Client: What surface does this nanobody cover on its target, an XRE family DNA-binding transcriptional regulator from Bacillaceae?

Consultant: It covers a patch of nonpolar side chains bordered by aspartates, along with part of the N-terminal tail. All structures and binding effects here come from a model, not from experiment.

Client: Here are the sequences, each numbered sequentially rather than by an antibody scheme.

Target: MKELNNINEKLRYLRESNGLKSKFVAKKIGVSPGTYSEFETGKRNPRIEHLIVLRDLYNISLDDLFFNDIIAKRDLKQKECIS

Starting nanobody: QVQLQESGGGLVQAGGSLRLSCAASGSSFIILLMGWYRQAPGKEREFVAGIGIEGSTRYADSVKGRFTISRDNAKNTVYLQMNSLKPEDTAVYYCAVYAARIDSSRGIYLSVTQYWGQGTQVTVSS

The predicted pose of the binder on its target:
């Protein structure tokens, strides 16, 4: 359903929109690159602890991750989330 | 699991107000989003309003400025204040939540599941 929060697709969108590689994001949240790839494809869901790091990396809110709409592009372009 | 209990529906004249409530109960969960959907006869269920755990709100364009969503985290309860009601607001209103399950071995496990209430009828007469 369109109102369901598709966290996995949002994670991919956020990473690609910020020009980041999967290996970099995996390191930031403390998982293997393979595990992170599974978060983006939906084979595995992240834990809340991972999402808190990604919230801060991308300078967004947890609510932005869970609402079923595209996160505002100005928030995704803020470069403070880069290492 | 999460159980939802809705209240506050009824019959009201156009221009009137109603306040819907939805209480979530259960164990081993954290509610990430709470919201309201509605379904009029012969139509698809549509989003009305939602509120996140950090307080962000979203509204359908058709209800902006008339409806206000709020949340009491201590009671796991969401409210929908509906003002300036119109006949086209007539529908069954459904409470919905997205919840994460708490895993006793590793903290919060993100298995986001959407739960639905049974619905409460709102009828706005002209």
């Amino acid at each position: 359903m369109k109102e369901l929060n598709n966290i996995n697709e949002k994670l991919r969108y956020l990473r690609e929109s910020n020009g980041l590689k999967s290996k970099f994001v995996a390191k930031k949240i403390g998982v293997s690159p393979g595990t992170y790839s599974e978060f983006e494809t939906g084979k595995r869901n992240p834990r809340i602890e991972h999402l808190i790091v990604l919230r801060d990396l991308y300078n967004i809110s947890l609510d932005d991750l869970f609402f079923n709409d595209i996160i505002a592009k100005r928030d995704l372009k803020q470069k403070e989330c880069i290492s | 699991q999460v159980q939802l209990q809705e209240s506050g529906g009824g019959l009201v004249q156009a221009g009137g107000s109603l306040r819907l409530s939805c209480a979530a109960s259960g164990s081993s969960f954290i509610i990430l989003l709470m919201g309201w959907y509605r379904q009029a006869p012969g139509k698809e269920r549509e989003f009305v309003a939602g509120i996140g755990i950090e307080g962000s709100t979203r509204y359908a364009d058709s209800v902006k400025g008339r409806f206000t969503i709020s949340r009491d985290n201590a009671k796991n309860t969401v409210y929908l204040q509906m003002n300036s009601l119109k006949p086209e607001d007539t529908a069954v209103y459904y409470c919905a939540v997205y919840a994460a399950r708490i895993d006793s071995s590793r903290g919060i496990y993100l298995s986001v599941t959407q739960y639905w209430g049974q619905g409460t009828q709102v009828t706005v007469s002209s």

Where do they meet?

Consultant: The binder's CDR1 lies against target Phe66 and Phe67, its CDR2 surrounds target Asp63, and its CDR3 reaches target Ile48 and the tail.

Client: What happens with Leu32 to His in the binder's CDR1 and Glu54 to Trp in CDR2?

Consultant: That variant is a poorer predicted binder than the start. Leu32 originally rests on target Phe66, while Glu54 hydrogen-bonds to target Leu62 and Asp63. The variant cannot be placed reliably, so its contacts are unknown and neither swap can be singled out.

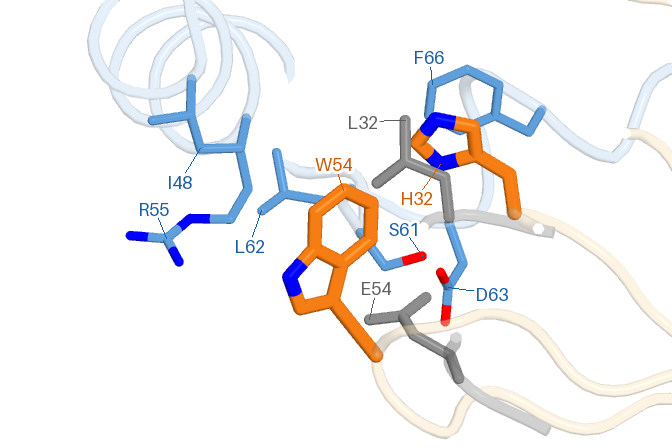
Leu32 to His and Glu54 to Trp near target Phe66, Leu62 and Asp63, with old side chains gray, new ones orange and target residues blue. In every panel, a dashed line is a polar contact in that particular model; the text follows the consensus of the predictions, so the two can differ.

Client: And Leu32 to Lys with Gly55 to Tyr?

Consultant: This pair is predicted to impair binding, and again no dependable pose emerges. Lysine brings charge to a nonpolar site, and tyrosine might distort the turn where Gly55's backbone bonds to target Asp63. Either could be responsible.

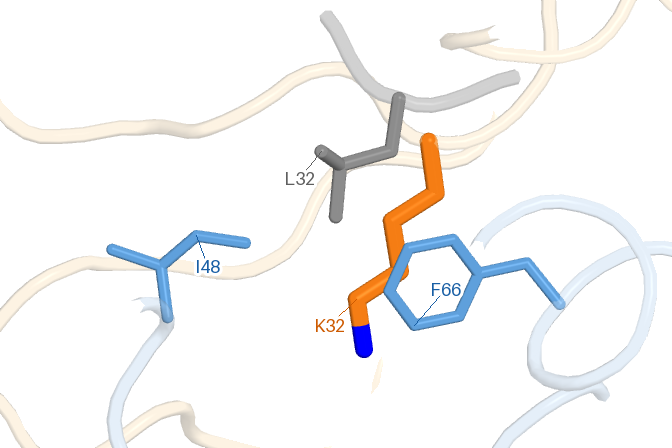
Leu32 to Lys beside target Ile48 and Phe66.

Client: What about Leu32 to Phe, with Ile108 to Thr in CDR3?

Consultant: It comes out ahead in the prediction and becomes the best design so far. Phe32 reaches target Ile48 as well as Phe66, while Thr108 gives up the old Ile48 contact and only grazes target Arg47. Binder Tyr109 also picks up target Phe39 and Arg44. The ring plausibly covers the nonpolar patch better, though the swaps share the credit.

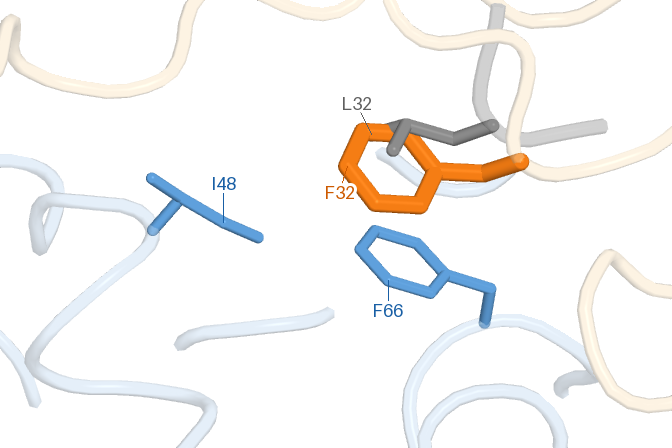
Leu32 to Phe beside target Ile48 and Phe66.

Client: From there, how do Leu33 to Met and Glu54 to Arg fare?

Consultant: Predicted binding is about unchanged, so neither is kept. Met33 retains target Phe66 and Phe67 but loses Leu4. Arg54 avoids glutamate's like charge near target Asp63, yet forfeits a salt bridge to target Arg55 and its hydrogen bonds. As the pose shifts, new CDR3 bonds may offset the CDR2 losses.

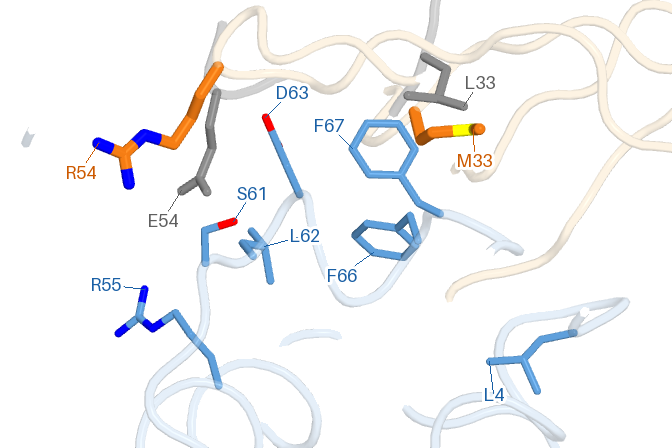
Leu33 to Met and Glu54 to Arg near target Arg55, Asp63, Phe66 and Phe67.

Client: Suppose Phe32 goes to Met, and Arg106 in CDR3 to Ala?

Consultant: The prediction puts it roughly level with the best design so far, which stands. Methionine still meets target Ile48 and Phe66, suggesting that a flexible nonpolar chain can serve here. Alanine loses only a faint contact with target Arg47, though the pose moves and binder Tyr109 leaves target Phe39 and Arg44.

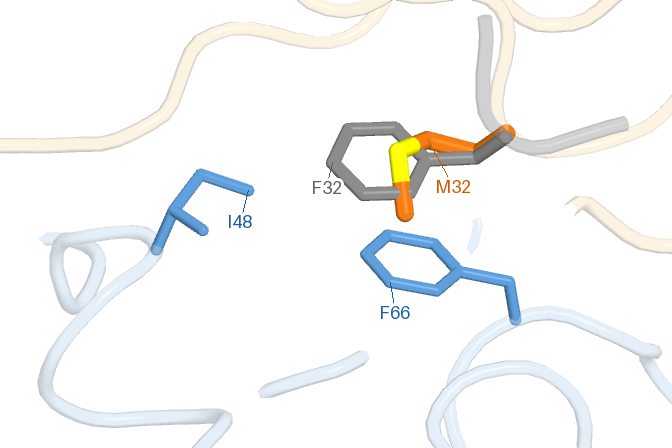
Phe32 to Met beside target Ile48 and Phe66.

Client: What does Ser111 to Ala do in CDR3?

Consultant: It is expected to leave affinity much the same, and serine stays. Ser111 has no lasting target contact in this pose, and alanine merely brushes target Asn45, so little is at stake.

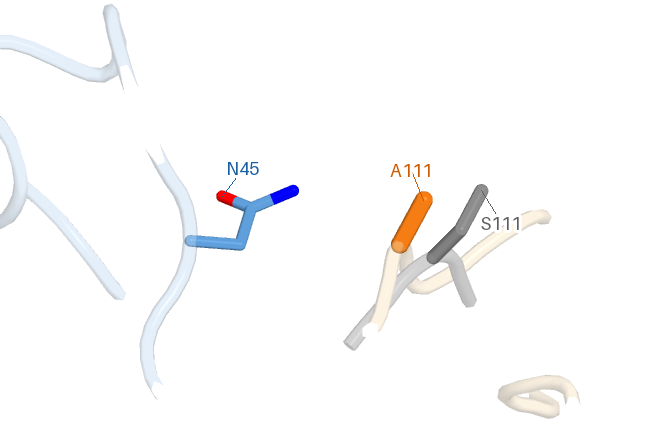
Ser111 to Ala near target Asn45.

Client: How about Ile51 to Leu in CDR2 with Leu110 to Gly in CDR3?

Consultant: Together they are expected to enhance affinity greatly, giving a new best design so far. Binder position 51 only skims target Phe67 either way. Gly110 surrenders leucine's contact with target Ile48 and its backbone bonds to Asn45 and Pro46. However, the pose shifts: binder Val112 now bonds to Pro46, and binder Tyr98 to target Ile7. Glycine's flexibility may let CDR3 settle better, but its effect is not isolated.

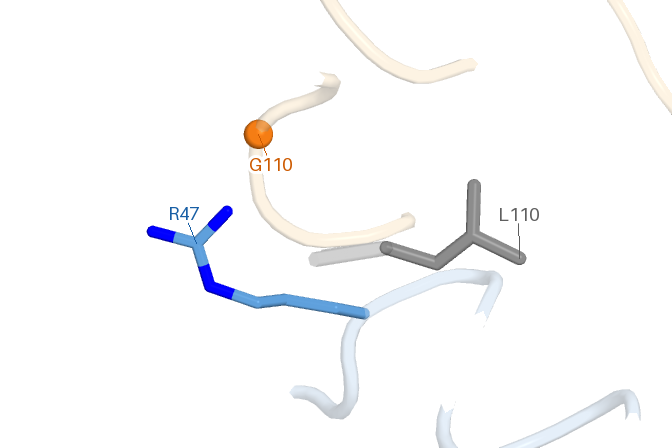
Leu110 to Gly near target Arg47, with the old binder laid onto the new pose.

Client: What follows from Gly50 to Leu in CDR2 and Gly110 to Ala?

Consultant: The variant falls far behind in the prediction. Leu50 makes fuller contact with target Phe67, and Ala110 lightly touches target Ile48 as well as Arg47, but the pose moves and binder Val112 loses Ile48. Added bulk at either glycine may dislodge the fit.

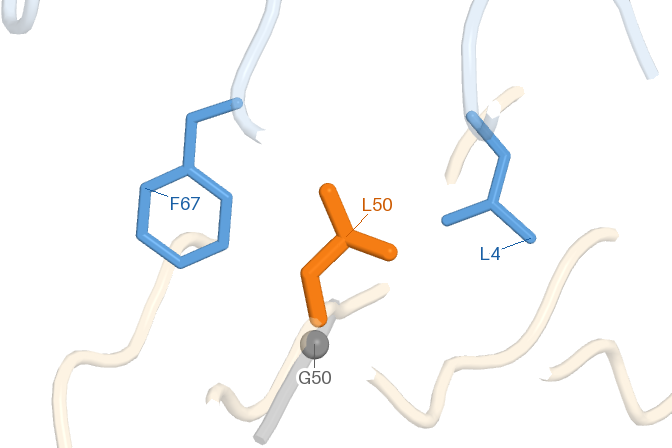
Gly50 to Leu near target Leu4 and Phe67.

Client: And Val112 to Leu alone?

Consultant: That is predicted to impair binding severely. Both side chains meet target Ile48, Leu51 and Phe66, but with leucine the backbone bond to target Pro46 gives way to one with Asn45. The pose shifts, and binder Tyr98 loses its bond to target Ile7. The site seems sized for the shorter valine.

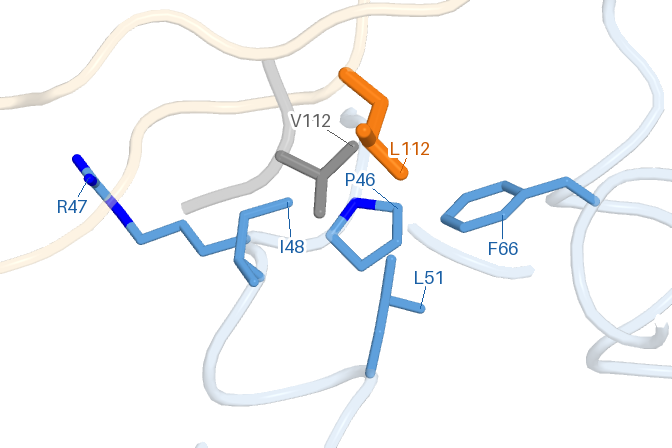
Val112 to Leu among target Pro46, Ile48, Leu51 and Phe66.

Client: In CDR2, what about Gly52 to Asp and Ile53 to Glu?

Consultant: It is a much poorer predicted binder, with no trustworthy placement. Gly52 lies close to target Asp63, and Ile53's backbone bonds to it. Two more acids beside that aspartate probably repel it, although crowding at position 52 could also matter.

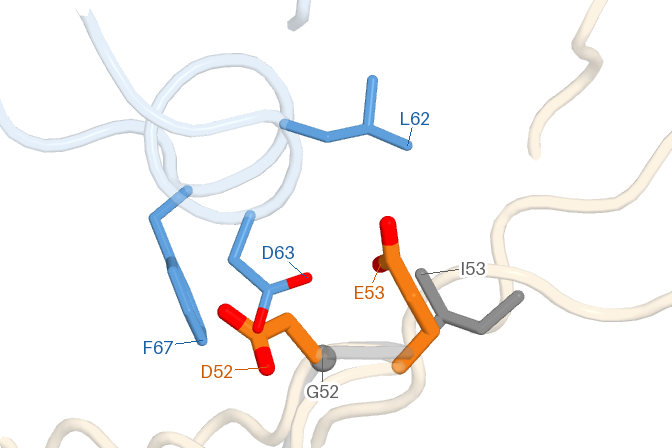
Gly52 to Asp and Ile53 to Glu near target Asp63 and Phe67, with the variant laid onto the earlier design's pose.

Client: Suppose binder Leu51 returns to Ile while Arg58 in CDR2 goes to Glu?

Consultant: The result is far inferior by the score, and its pose is uncertain. Arg58 forms salt bridges with target Asp64 and Asp69 and leans on Phe67, whereas glutamate would face those acids with like charge. Since earlier designs dock with Ile51, the charge reversal is the likelier cause.

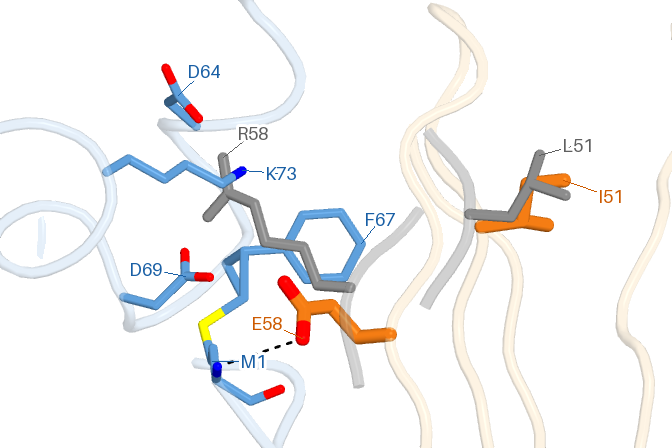
Arg58 to Glu and Leu51 to Ile near target Asp64, Phe67 and Asp69.

Client: What does Phe32 to Arg do by itself?

Consultant: It is expected to reduce affinity sharply. Arginine loses target Phe66 and scarcely reaches Ile48, and the shifted pose weakens CDR2's hold on target Asp63. A charged group appears ill suited to this nonpolar spot.

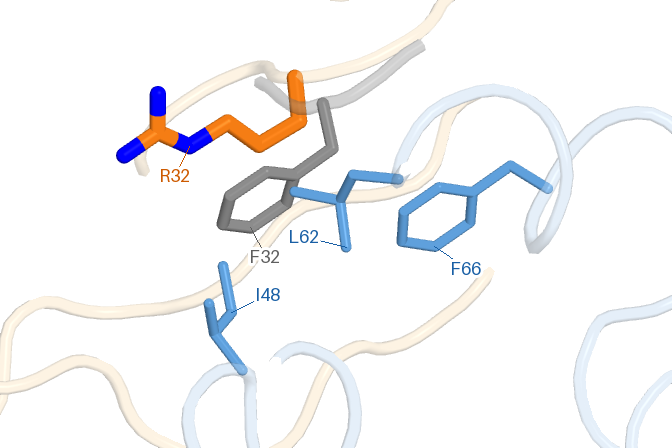
Phe32 to Arg near target Ile48, Leu62 and Phe66.

Client: And its neighbour, Leu33 to Phe?

Consultant: This swap is predicted to improve binding and joins the best design so far. Its partners remain target Phe66 and Phe67, so the contacts alone do not explain the gain. An aromatic ring may simply fit more closely against those two rings.

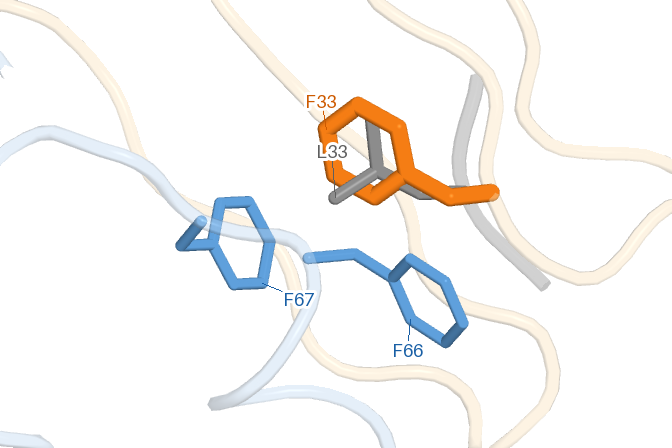
Leu33 to Phe beside target Phe66 and Phe67.

Client: How does Ile53 to Lys compare?

Consultant: It is about equal by the score, so isoleucine remains. Both residues bond to target Asp63 through the backbone, and lysine adds no salt bridge, which may be why its positive charge brings no benefit.

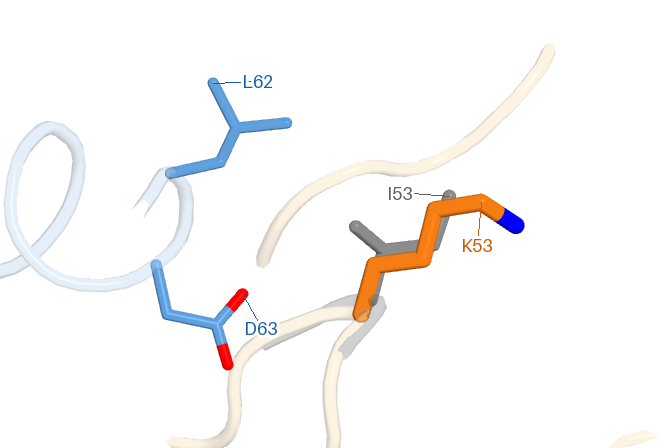
Ile53 to Lys near target Leu62 and Asp63.

Client: What about Phe32 to Trp with Gly52 to Thr?

Consultant: That pair comes out far behind in the prediction. Trp32 keeps target Ile48 and Phe66. Thr52 gains a hydrogen bond to target Asp63 and presses on Phe67, but binder Ile53 loses its bond to Asp63 and binder Glu54 lets go of target Leu62. Threonine may disrupt the loop, though tryptophan's bulk could contribute.

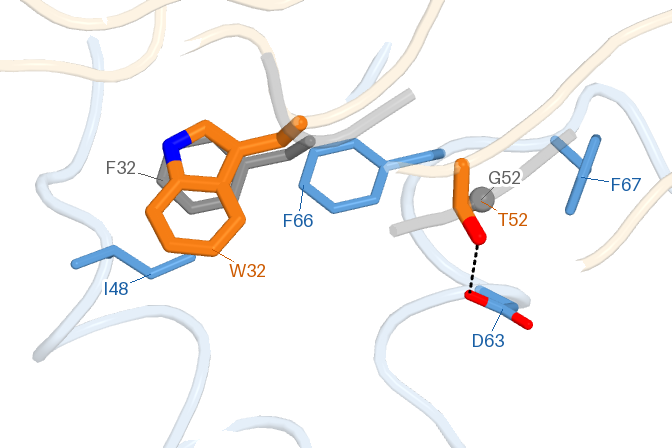
Phe32 to Trp and Gly52 to Thr near target Ile48, Asp63, Phe66 and Phe67.

Client: In CDR3, what happens with Tyr98 to Arg and Tyr109 to Lys?

Consultant: Affinity is expected to drop steeply. Arg98 hydrogen-bonds to target Phe66 and Asn68 but abandons Ile7. Lys109 keeps the backbone bond to target Arg47 but loses Ile48, and binder Val112 slips off target Leu51. The new polar bonds apparently cannot replace the lost nonpolar contact, though neither swap is isolated.

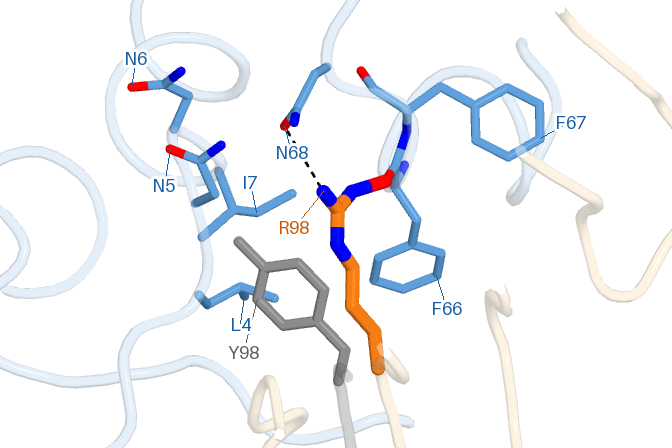
Tyr98 to Arg near target Ile7, Phe66 and Asn68.

Client: And Gly52 to Asn with Arg58 to Tyr?

Consultant: This is a far poorer predicted binder, and no reliable pose is found. Asparagine adds bulk where glycine sits close to target Asp63 and Phe67, and tyrosine cannot form arginine's salt bridges to target Asp64 and Asp69. Either could account for it.

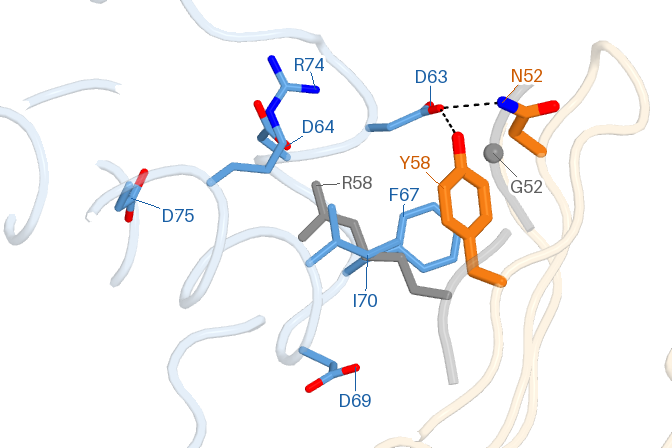
Gly52 to Asn and Arg58 to Tyr near target Asp63, Asp64, Phe67 and Asp69.

Client: Which design is best overall?

Consultant: The one carrying Leu32 to Phe, Leu33 to Phe, Ile51 to Leu, Ile108 to Thr and Leu110 to Gly. It is a far better predicted binder than the start, with a confidently modelled interface.

Its sequence is: QVQLQESGGGLVQAGGSLRLSCAASGSSFIIFFMGWYRQAPGKEREFVAGLGIEGSTRYADSVKGRFTISRDNAKNTVYLQMNSLKPEDTAVYYCAVYAARIDSSRGTYGSVTQYWGQGTQVTVSS

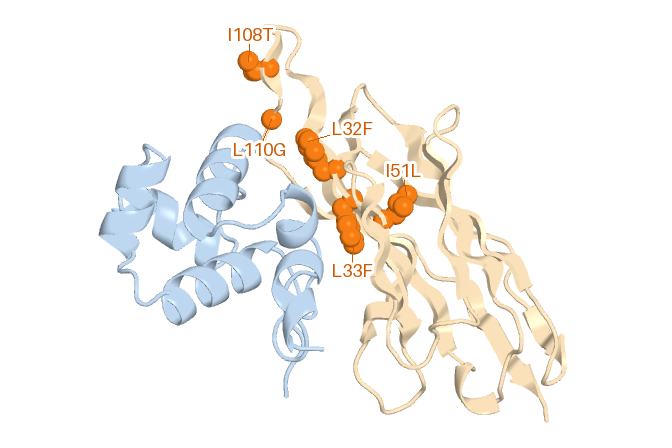
The final complex, with the target pale blue, the binder pale orange and side chains that differ from the start as orange spheres.

Client: So what does this target want from a binder?

Consultant: The predictions favor nonpolar cover for target Ile48, Leu51, Phe66 and Phe67. On the binder, that means Phe or perhaps Met at 32, Phe at 33 and compact Val at 112. Tyr98 and Tyr109 flank this core, bonding to target Ile7 and Arg47, and Gly110 may help CDR3 fit.

At the acidic edge, they favor a CDR2 backbone that bonds to target Asp63 through binder positions 53 to 56, and a positive Arg58 facing target Asp64 and Asp69. The side chains at binder positions 53 and 111 tolerate some change.

They disfavor charge at 32, a longer side chain at 112 and extra acids in CDR2. Replacing Gly50, Gly52 or Gly55 also looks risky, though each is only tested alongside another swap. An added contact seems to be worth little if it displaces those around it.